A phenylalanine sits on a strand of our target, flanked by small and greasy residues, with a helix carrying arginines nearby. This is the site, on a STAS/SEC14 domain-containing protein from Cytophagales, and we approach it with a 94-residue minibinder.

Here is the target: MEAPALADVIFANGAAALSTDGSAYLRLTWLSGPRRFEDFRTVLNVLLQACRRQGTGKVLVDQRHMSTLTPAEEHWIANDWLPRSVVQGNYRYAAILPPTDAEALACMKALNWPPVPEAPYFATFSDESSALSWLRRQIPVASHHLA

And here is the starting binder: MSKKTEKELEKIVKKFYPDASYDVQQVGDLINASIFVDEDDFEESTSEKKLKKIEKEAQKFANKQTSKKVAIIIALNPDTGDIVDFKNIRLKKK

Backbone model:
């Protein structure tokens, strides 16, 4: 496995590694193989809080080694995590490097996320340079949850 | 090799947070320790004085790793919810 860049590593478990390259964006790198549902939820909840602190709303999501989501994972993201990530985390832009495994890629393409207010903009890229260029061009959108 | 390294980090965590839940995992060339505290303990657990103490020990551990990166997080994990806050231990590059 290629190590994350020498930027700060925030958190890692059996599901994924989360790092930052300063103040520009967060990097979430999904790992291969089976993972515990607890590890899946934990890394995403840490991502939510890290995104809230950073404030850019920009995440590079590296799924190139990621196995297919389980039904429990899909349900939890759609009904719990994704709404909270937008409202609480100011999650706005996800540049996705999709799975290299054909079955996993097909499953990710078939996902239908329910609409959430101010849902993130998801964009898929074949290479990291294009994904990062796209993220740099995005302008953060203020959250509705501000009093 | 990885099991011994995880145990060394676990001992550091236990020294500073003996009563907290924790999870130590190695993920490729990363070693992560997560320390889980509740709302009553979070402010004390992340006080500047306590962070400076564990940072000193954690930095010594990190400097001994030739190929591994180290991450330590203290996470607020209330009984009734998911992680709602966290603090990283700041480790400098060699």
């Amino acid at each position: 496995m290629e190590a994350p860049a020498l930027a700060d590593v925030i958190f890692a478990n059996g599901a994924a590694a989360l790092s930052t390259d300063g103040s520009a964006y967060l990097r979430l790198t999904w790992l291969s193989g089976p993972r515990r549902f607890e590890d899946f939820r934990t890394v995403l909840n840490v991502l939510l809080q890290a995104c809230r602190r950073q404030g850019t709303g920009k995440v590079l999501v590296d799924q190139r080694h990621m196995s297919t989501l389980t039904p429990a994972e899909e349900h939890w993201i759609a009904n719990d995590w994704l709404p909270r990530s937008v409202v609480q985390g100011n999650y706005r832009y996800a540049a996705i490097l999709p799975p290299t495994d054909a079955e996993a890629l097909a499953c990710m393409k078939a996902l239908n996320w329910p609409p959430v207010p101010e849902a993130p903009y998801f964009a898929t890229f074949s290479d990291e340079s294009s994904a990062l260029s796209w993220l740099r061009r995005q302008i953060p959108v203020a959250s509705h949850h501000l009093a | 090799m990885s099991k011994k390294t995880e145990k060394e980090l676990e001992k550091i965590v236990k020294k500073f947070y003996p009563d907290a839940s924790y999870d130590v995992q190695q993920v490729g060339d990363l070693i992560n320790a997560s320390i889980f505290v509740d709302e009553d303990d979070f402010e004390e657990s992340t006080s500047e004085k306590k962070l400076k103490k564990i940072e000193k020990e954690a930095q010594k551990f990190a400097n001994k790793q030739t190929s591994k990166k180290v991450a330590i997080i203290i996470a607020l994990n209330p009984d009734t919810g998911d992680i709602v806050d966290f603090k990283n231990i700041r480790l400098k590059k060699k």

The structures and binding changes you will hear about are computed from modelled interfaces, not measured. Every mutation is in the binder, and each mutant is built on the running best and compared with it.

We begin on the binder's fourth strand, with V84→Y, D85→Y and F86→Q. V84 grazes the target's Q49, D85 pairs with its R53, and F86 nestles among its I10, V46, Q49, A50 and R53. Predicted affinity is greatly diminished, and no dependable pose emerges. Glutamine is probably a poor substitute for a ring in that largely nonpolar hollow.

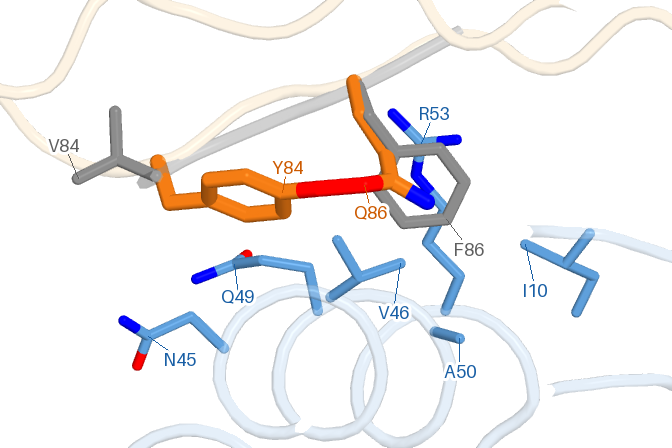
F86→Q and V84→Y, overlaid on the earlier pose near target I10, V46, Q49 and R53, with old side chains gray, new ones orange and target residues blue. The close-ups each come from a single predicted structure, whose polar contacts are dashed; the text follows the consensus of the predictions, so the two can differ.

Next come V27→F, S34→R and D82→Y. V27 rests on target A12, N13 and L31, S34 brushes F11, and D82 hydrogen-bonds to N45. It seems these are very unfavorable to predicted binding. The model cannot place the binder, perhaps because all three side chains grow.

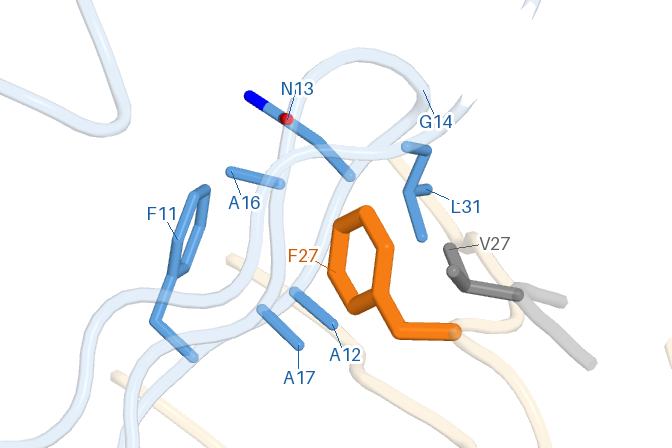
V27→F, overlaid on the earlier pose near target A12, N13 and L31.

Now take L30→V, I73→K and N88→A. L30 lies against target V9 and A12, I73 against F11 and V46, and N88 hydrogen-bonds to the I10 backbone. The predicted outcome is a large loss, without a settled pose. Lysine plausibly brings charge onto a greasy surface, while alanine cannot make asparagine's side-chain bond.

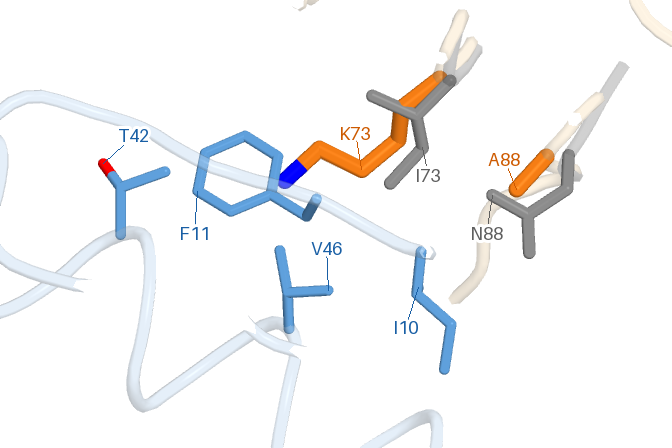
I73→K and N88→A, overlaid on the earlier pose near target I10, F11 and V46.

D85→N, F86→R and N88→L alter the residues that meet target R53, the hollow and I10. Together they sharply weaken modelled binding. No reliable complex forms, and arginine at 86 may be unwelcome beside the target's own R53.

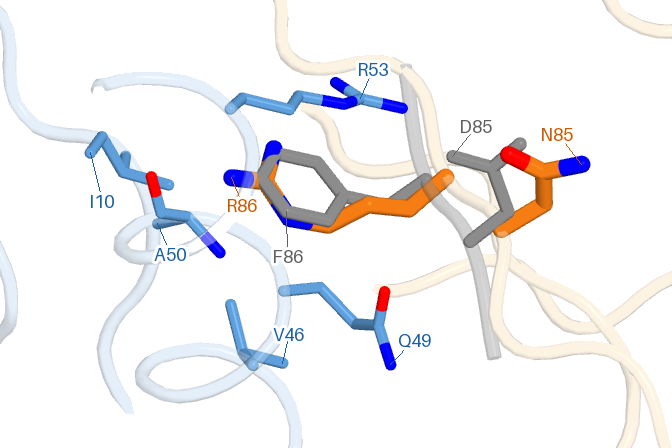
F86→R and D85→N, overlaid on the earlier pose near target V46, Q49 and R53.

Consider A71→F, F86→I and N88→W. A71 only skims target V9 and I10, while F86 occupies the hollow and N88 holds I10. Predicted affinity is roughly retained, and the running best stays. I86 reaches only target V46 and Q49, but F71 covers V9 and I10, and W88 keeps the I10 bond and leans on R53. The new rings may make up for the missing one.

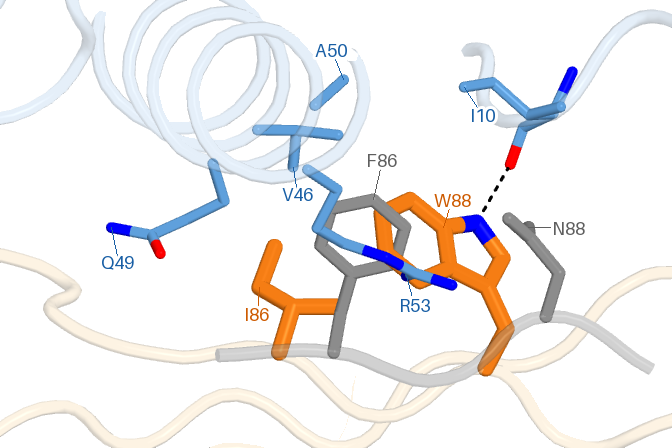
F86→I and N88→W near target I10, V46, Q49 and R53.

With V27→K, I73→A and N88→D, we change the contacts to target A12, F11 and I10. The model finds this highly unfavorable to binding and offers no trustworthy pose. Less nonpolar surface and added charges could both contribute.

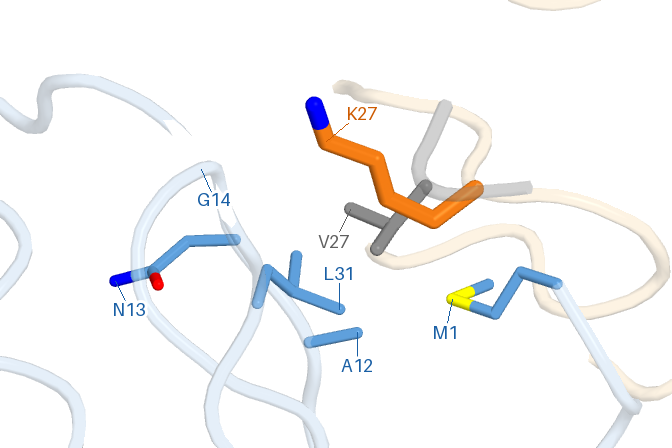
V27→K, overlaid on the earlier pose near target A12, N13 and L31.

Then we have L30→I, A62→L and K87→E. L30 touches target V9 and A12, helical A62 has no steady partner, and K87 just reaches R53. The predicted outcome is a large improvement, and this becomes the running best. I30 keeps leucine's contacts, L62 stays off the interface, and E87 takes over from D85 in pairing with target R53. Turning a like charge into an opposite one probably helps, though the binder also gains contacts with target A7 and I10.

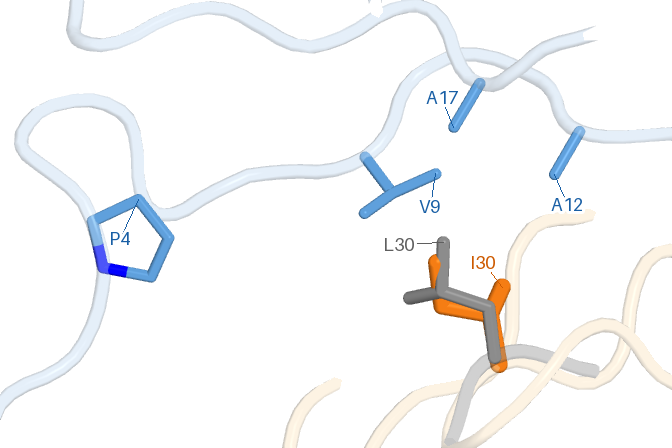
L30→I near target V9 and A12.

On that design we try I30→M, N32→D and I83→Y. I30 meets target V9 and A12, N32 bonds to the A12 backbone, and loop residue I83 touches N45 and bonds to Q49 through its backbone. These greatly weaken predicted binding, leaving the pose unresolved. Aspartate lacks asparagine's hydrogen-donating amide, which may matter.

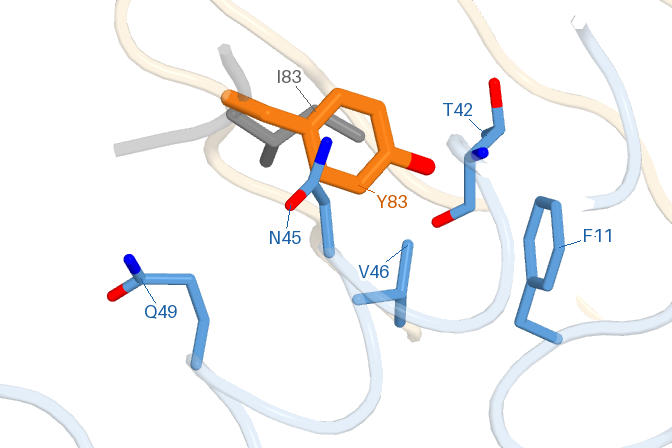
I83→Y, overlaid on the earlier pose near target T42, N45 and Q49.

Now for V24→I, K69→L and N77→D. Only K69 has a steady partner, the target's A7 backbone. Predicted affinity improves, so all three are carried forward. None of the new residues holds the target, but binder V70, I72 and I83 pick up target V9, F11 and T42 respectively, while I73 lets go of F11 and V46. The benefit may be indirect, through how the strands settle.

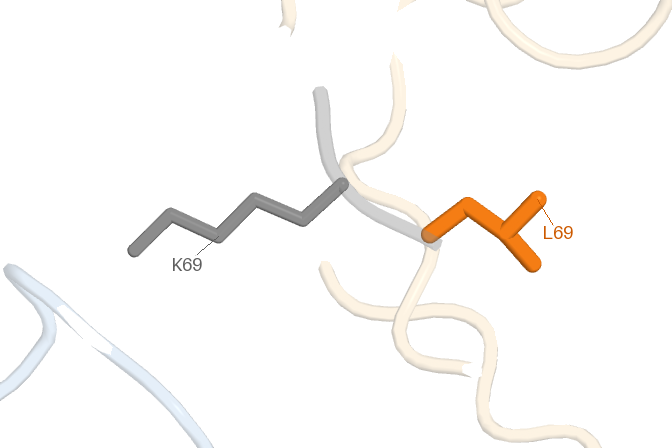
K69→L, with the old binder overlaid on the new pose and no target residue close enough to draw.

Next are D23→T, N32→E and I83→M. D23 sits near the target's like-charged D39, N32 holds A12, and I83 lies on T42 and N45. They seem strongly unfavorable to modelled binding, with no convincing pose. Any relief of repulsion is apparently outweighed.

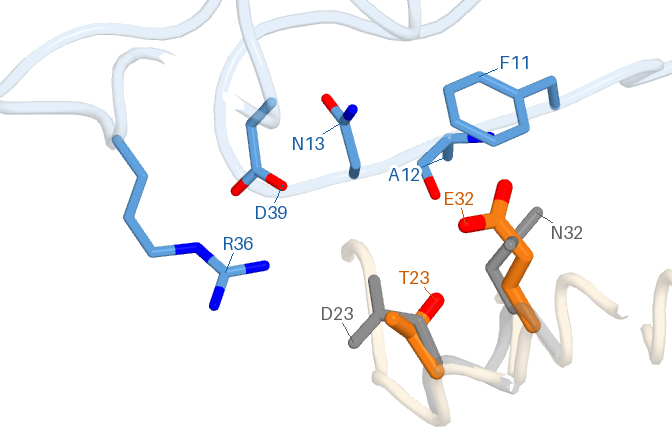
N32→E and D23→T, overlaid on the earlier pose near target A12, R36 and D39.

N32→S, I83→K and F86→W change the residues at target A12, at T42 and N45, and in the hollow. The computed outcome is a heavy loss. The pose shifts: S32 keeps the bond but not the packing, W86 still occupies the hollow, and K83 loses hold. Lysine likely suits that helix face less than compact isoleucine.

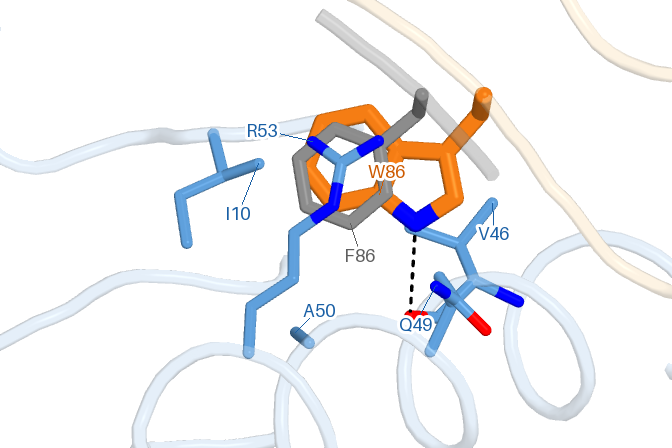
F86→W near target I10, V46, Q49 and A50.

Take I72→L, V84→H and D85→T. I72 touches target F11, V84's backbone bonds to R52, and D85 grazes Q49 and R53. This set markedly weakens predicted binding. L72 spreads over target V9, I10 and F11, but the binder moves and its backbone bonds to Q49 and R52 vanish. Extra strand contact apparently cannot replace that grip on the helix.

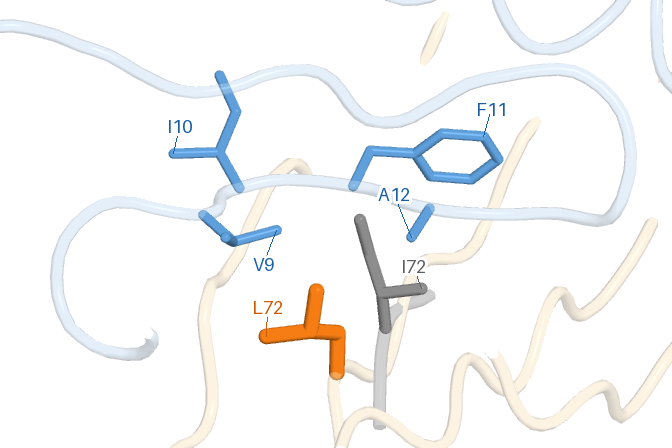
I72→L near target V9, I10 and F11, with the old binder overlaid on the new pose.

What about V27→I, D38→E and V70→I? V27 meets target A12 and N13, D38 has no steady partner, and V70 covers V9 and I10. Predicted affinity is diminished. I27 keeps its contacts, but I70 disengages and binder I72 leaves target F11. Even one added carbon may disturb the fit.

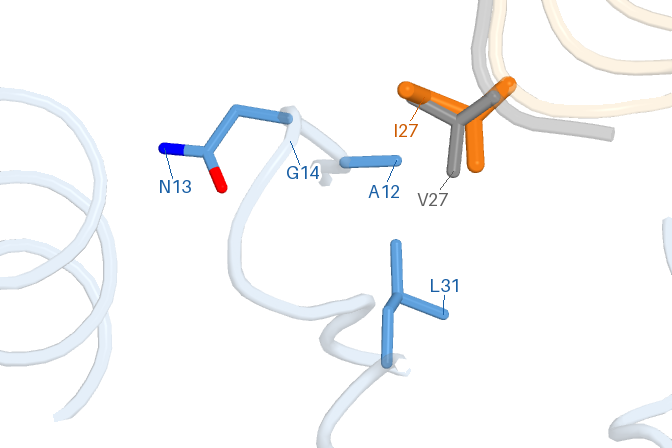
V27→I near target A12 and N13.

We turn to I30→V, I74→Y and E87→K. I30 touches target V9, I74 skims F11 and V46, and E87 pairs with R53. The combination looks very unfavorable to predicted binding, and no firm pose results. Restoring a positive charge by that arginine is a likely contributor.

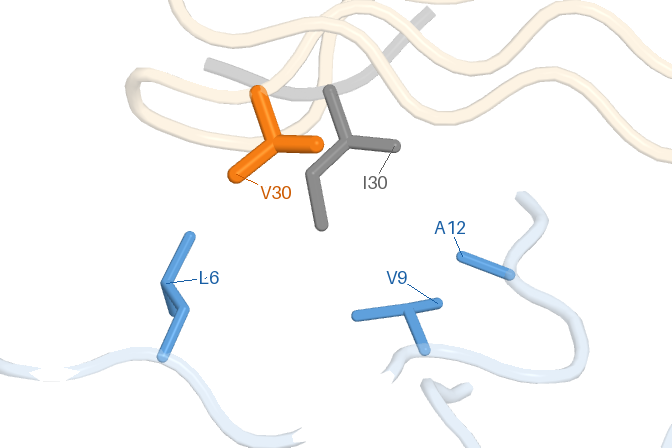
I30→V near target L6, V9 and A12.

D38→E, A58→L and Q65→H all replace residues without steady target contact. The predicted outcome is essentially no change, and we keep the running best. The replacements stay off the interface too. That suggests D38→E was not behind the earlier decline.

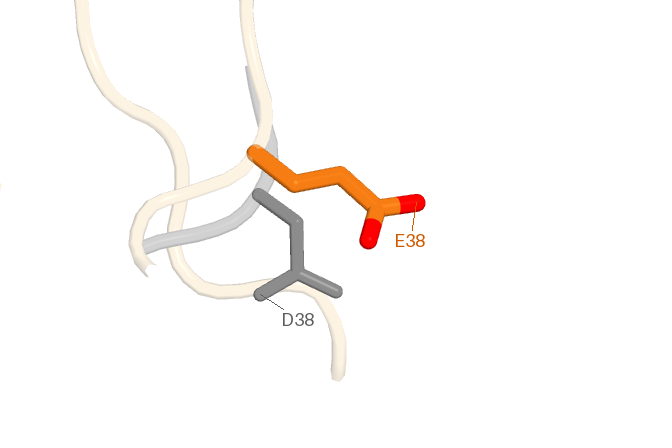
D38→E, with no target residue close enough to draw.

Now V70→T, I74→L and I83→R. V70 covers target V9 and I10, I74 skims F11 and V46, and I83 holds T42, N45 and Q49. They weaken computed binding severely. In a shifted pose L74 gains target F11, but T70 detaches and R83 scarcely reaches Q49. Both positions probably need nonpolar side chains.

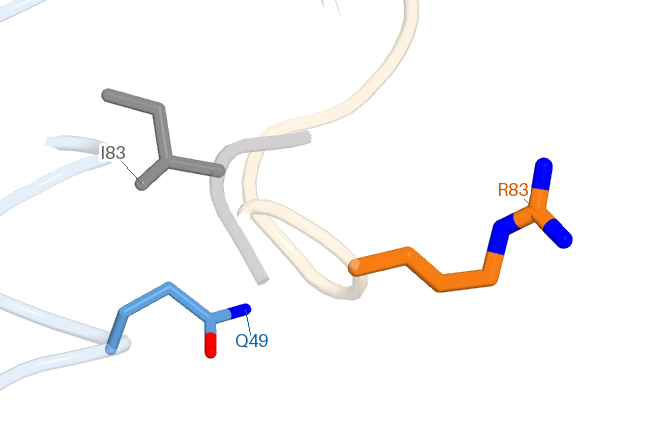
I83→R near target Q49, with the old binder overlaid on the new pose.

Then N32→D, I72→R and F86→W, at residues that meet target A12, F11 and the hollow. Predicted affinity is much diminished. D32 still holds target A12, and R72 lies on F11 and bonds to the I10 backbone, but W86 misses I10 and Q49. A charge against the F11 ring, or the bulkier tryptophan, may be responsible.

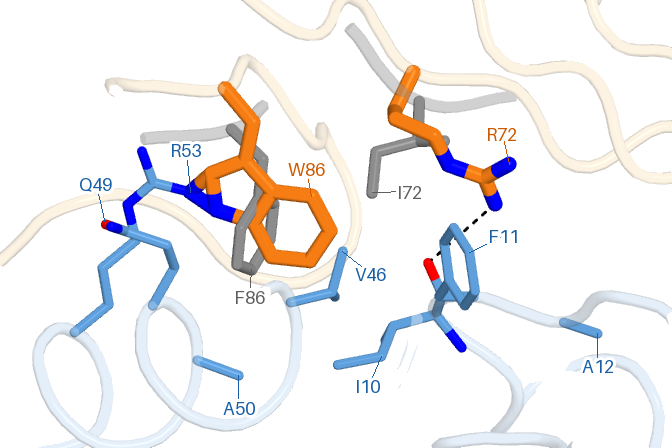
F86→W and I72→R near target I10, F11, V46 and R53.

Consider I74→Y, V84→Q and N88→Y. I74 skims target F11 and V46, V84's backbone bonds to R52, and N88 bonds to I10. These seem distinctly unfavorable, with a large predicted drop in binding. Y74 settles onto target F11 and V46, but the hydrogen bonds at 84 and 88 disappear. Added packing apparently does not repay them.

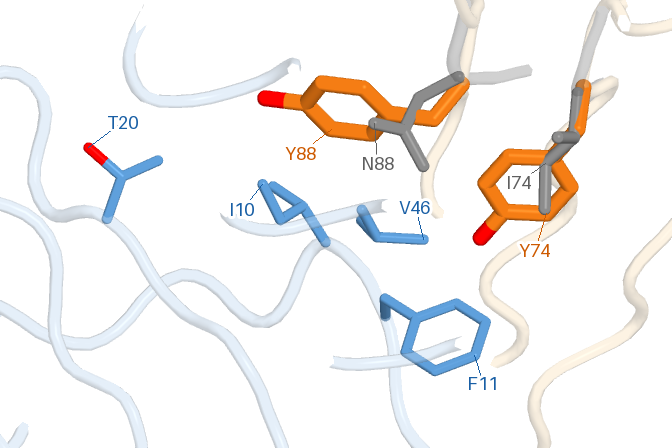
I74→Y and N88→Y near target I10, F11 and V46.

The overall best, then, carries L30→I, A62→L and K87→E, plus V24→I, K69→L and N77→D. Its interface is modelled with confidence, and it is predicted to bind far better than the start.

Here is its sequence: MSKKTEKELEKIVKKFYPDASYDIQQVGDIINASIFVDEDDFEESTSEKKLKKIEKEAQKFLNKQTSKLVAIIIALDPDTGDIVDFENIRLKKK

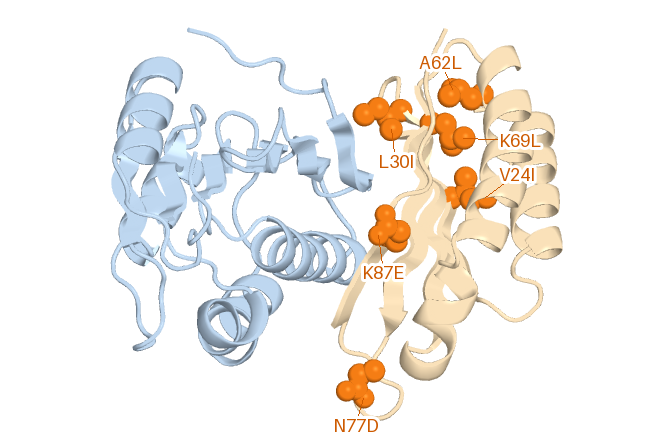
The final complex, with the target pale blue, the binder pale orange and side chains that differ from the start as orange spheres.

So what does this target want? Our mutations came in threes, so each preference is an inference. Along the target's V9 to N13 strand, the predictions favor compact nonpolar binder residues: V27, I30, V70 and I72. They also favor hydrogen bonds from binder N32 and N88 to the target's A12 and I10 backbone, although tryptophan at 88 can keep that bond. Binder Q25, never varied, bonds to target G14 and D39.

On the target's helix, the predictions favor binder I83 against T42 and N45, backbone bonds from 83 and 84 to Q49 and R52, and an acid at 87 facing R53. The hollow between target I10 and that helix suits F86, with isoleucine tolerated alongside new rings at 71 and 88. The predictions argue against polar or charged residues on the greasy patches, a positive charge near target R53, and extra bulk that comes at the price of those hydrogen bonds.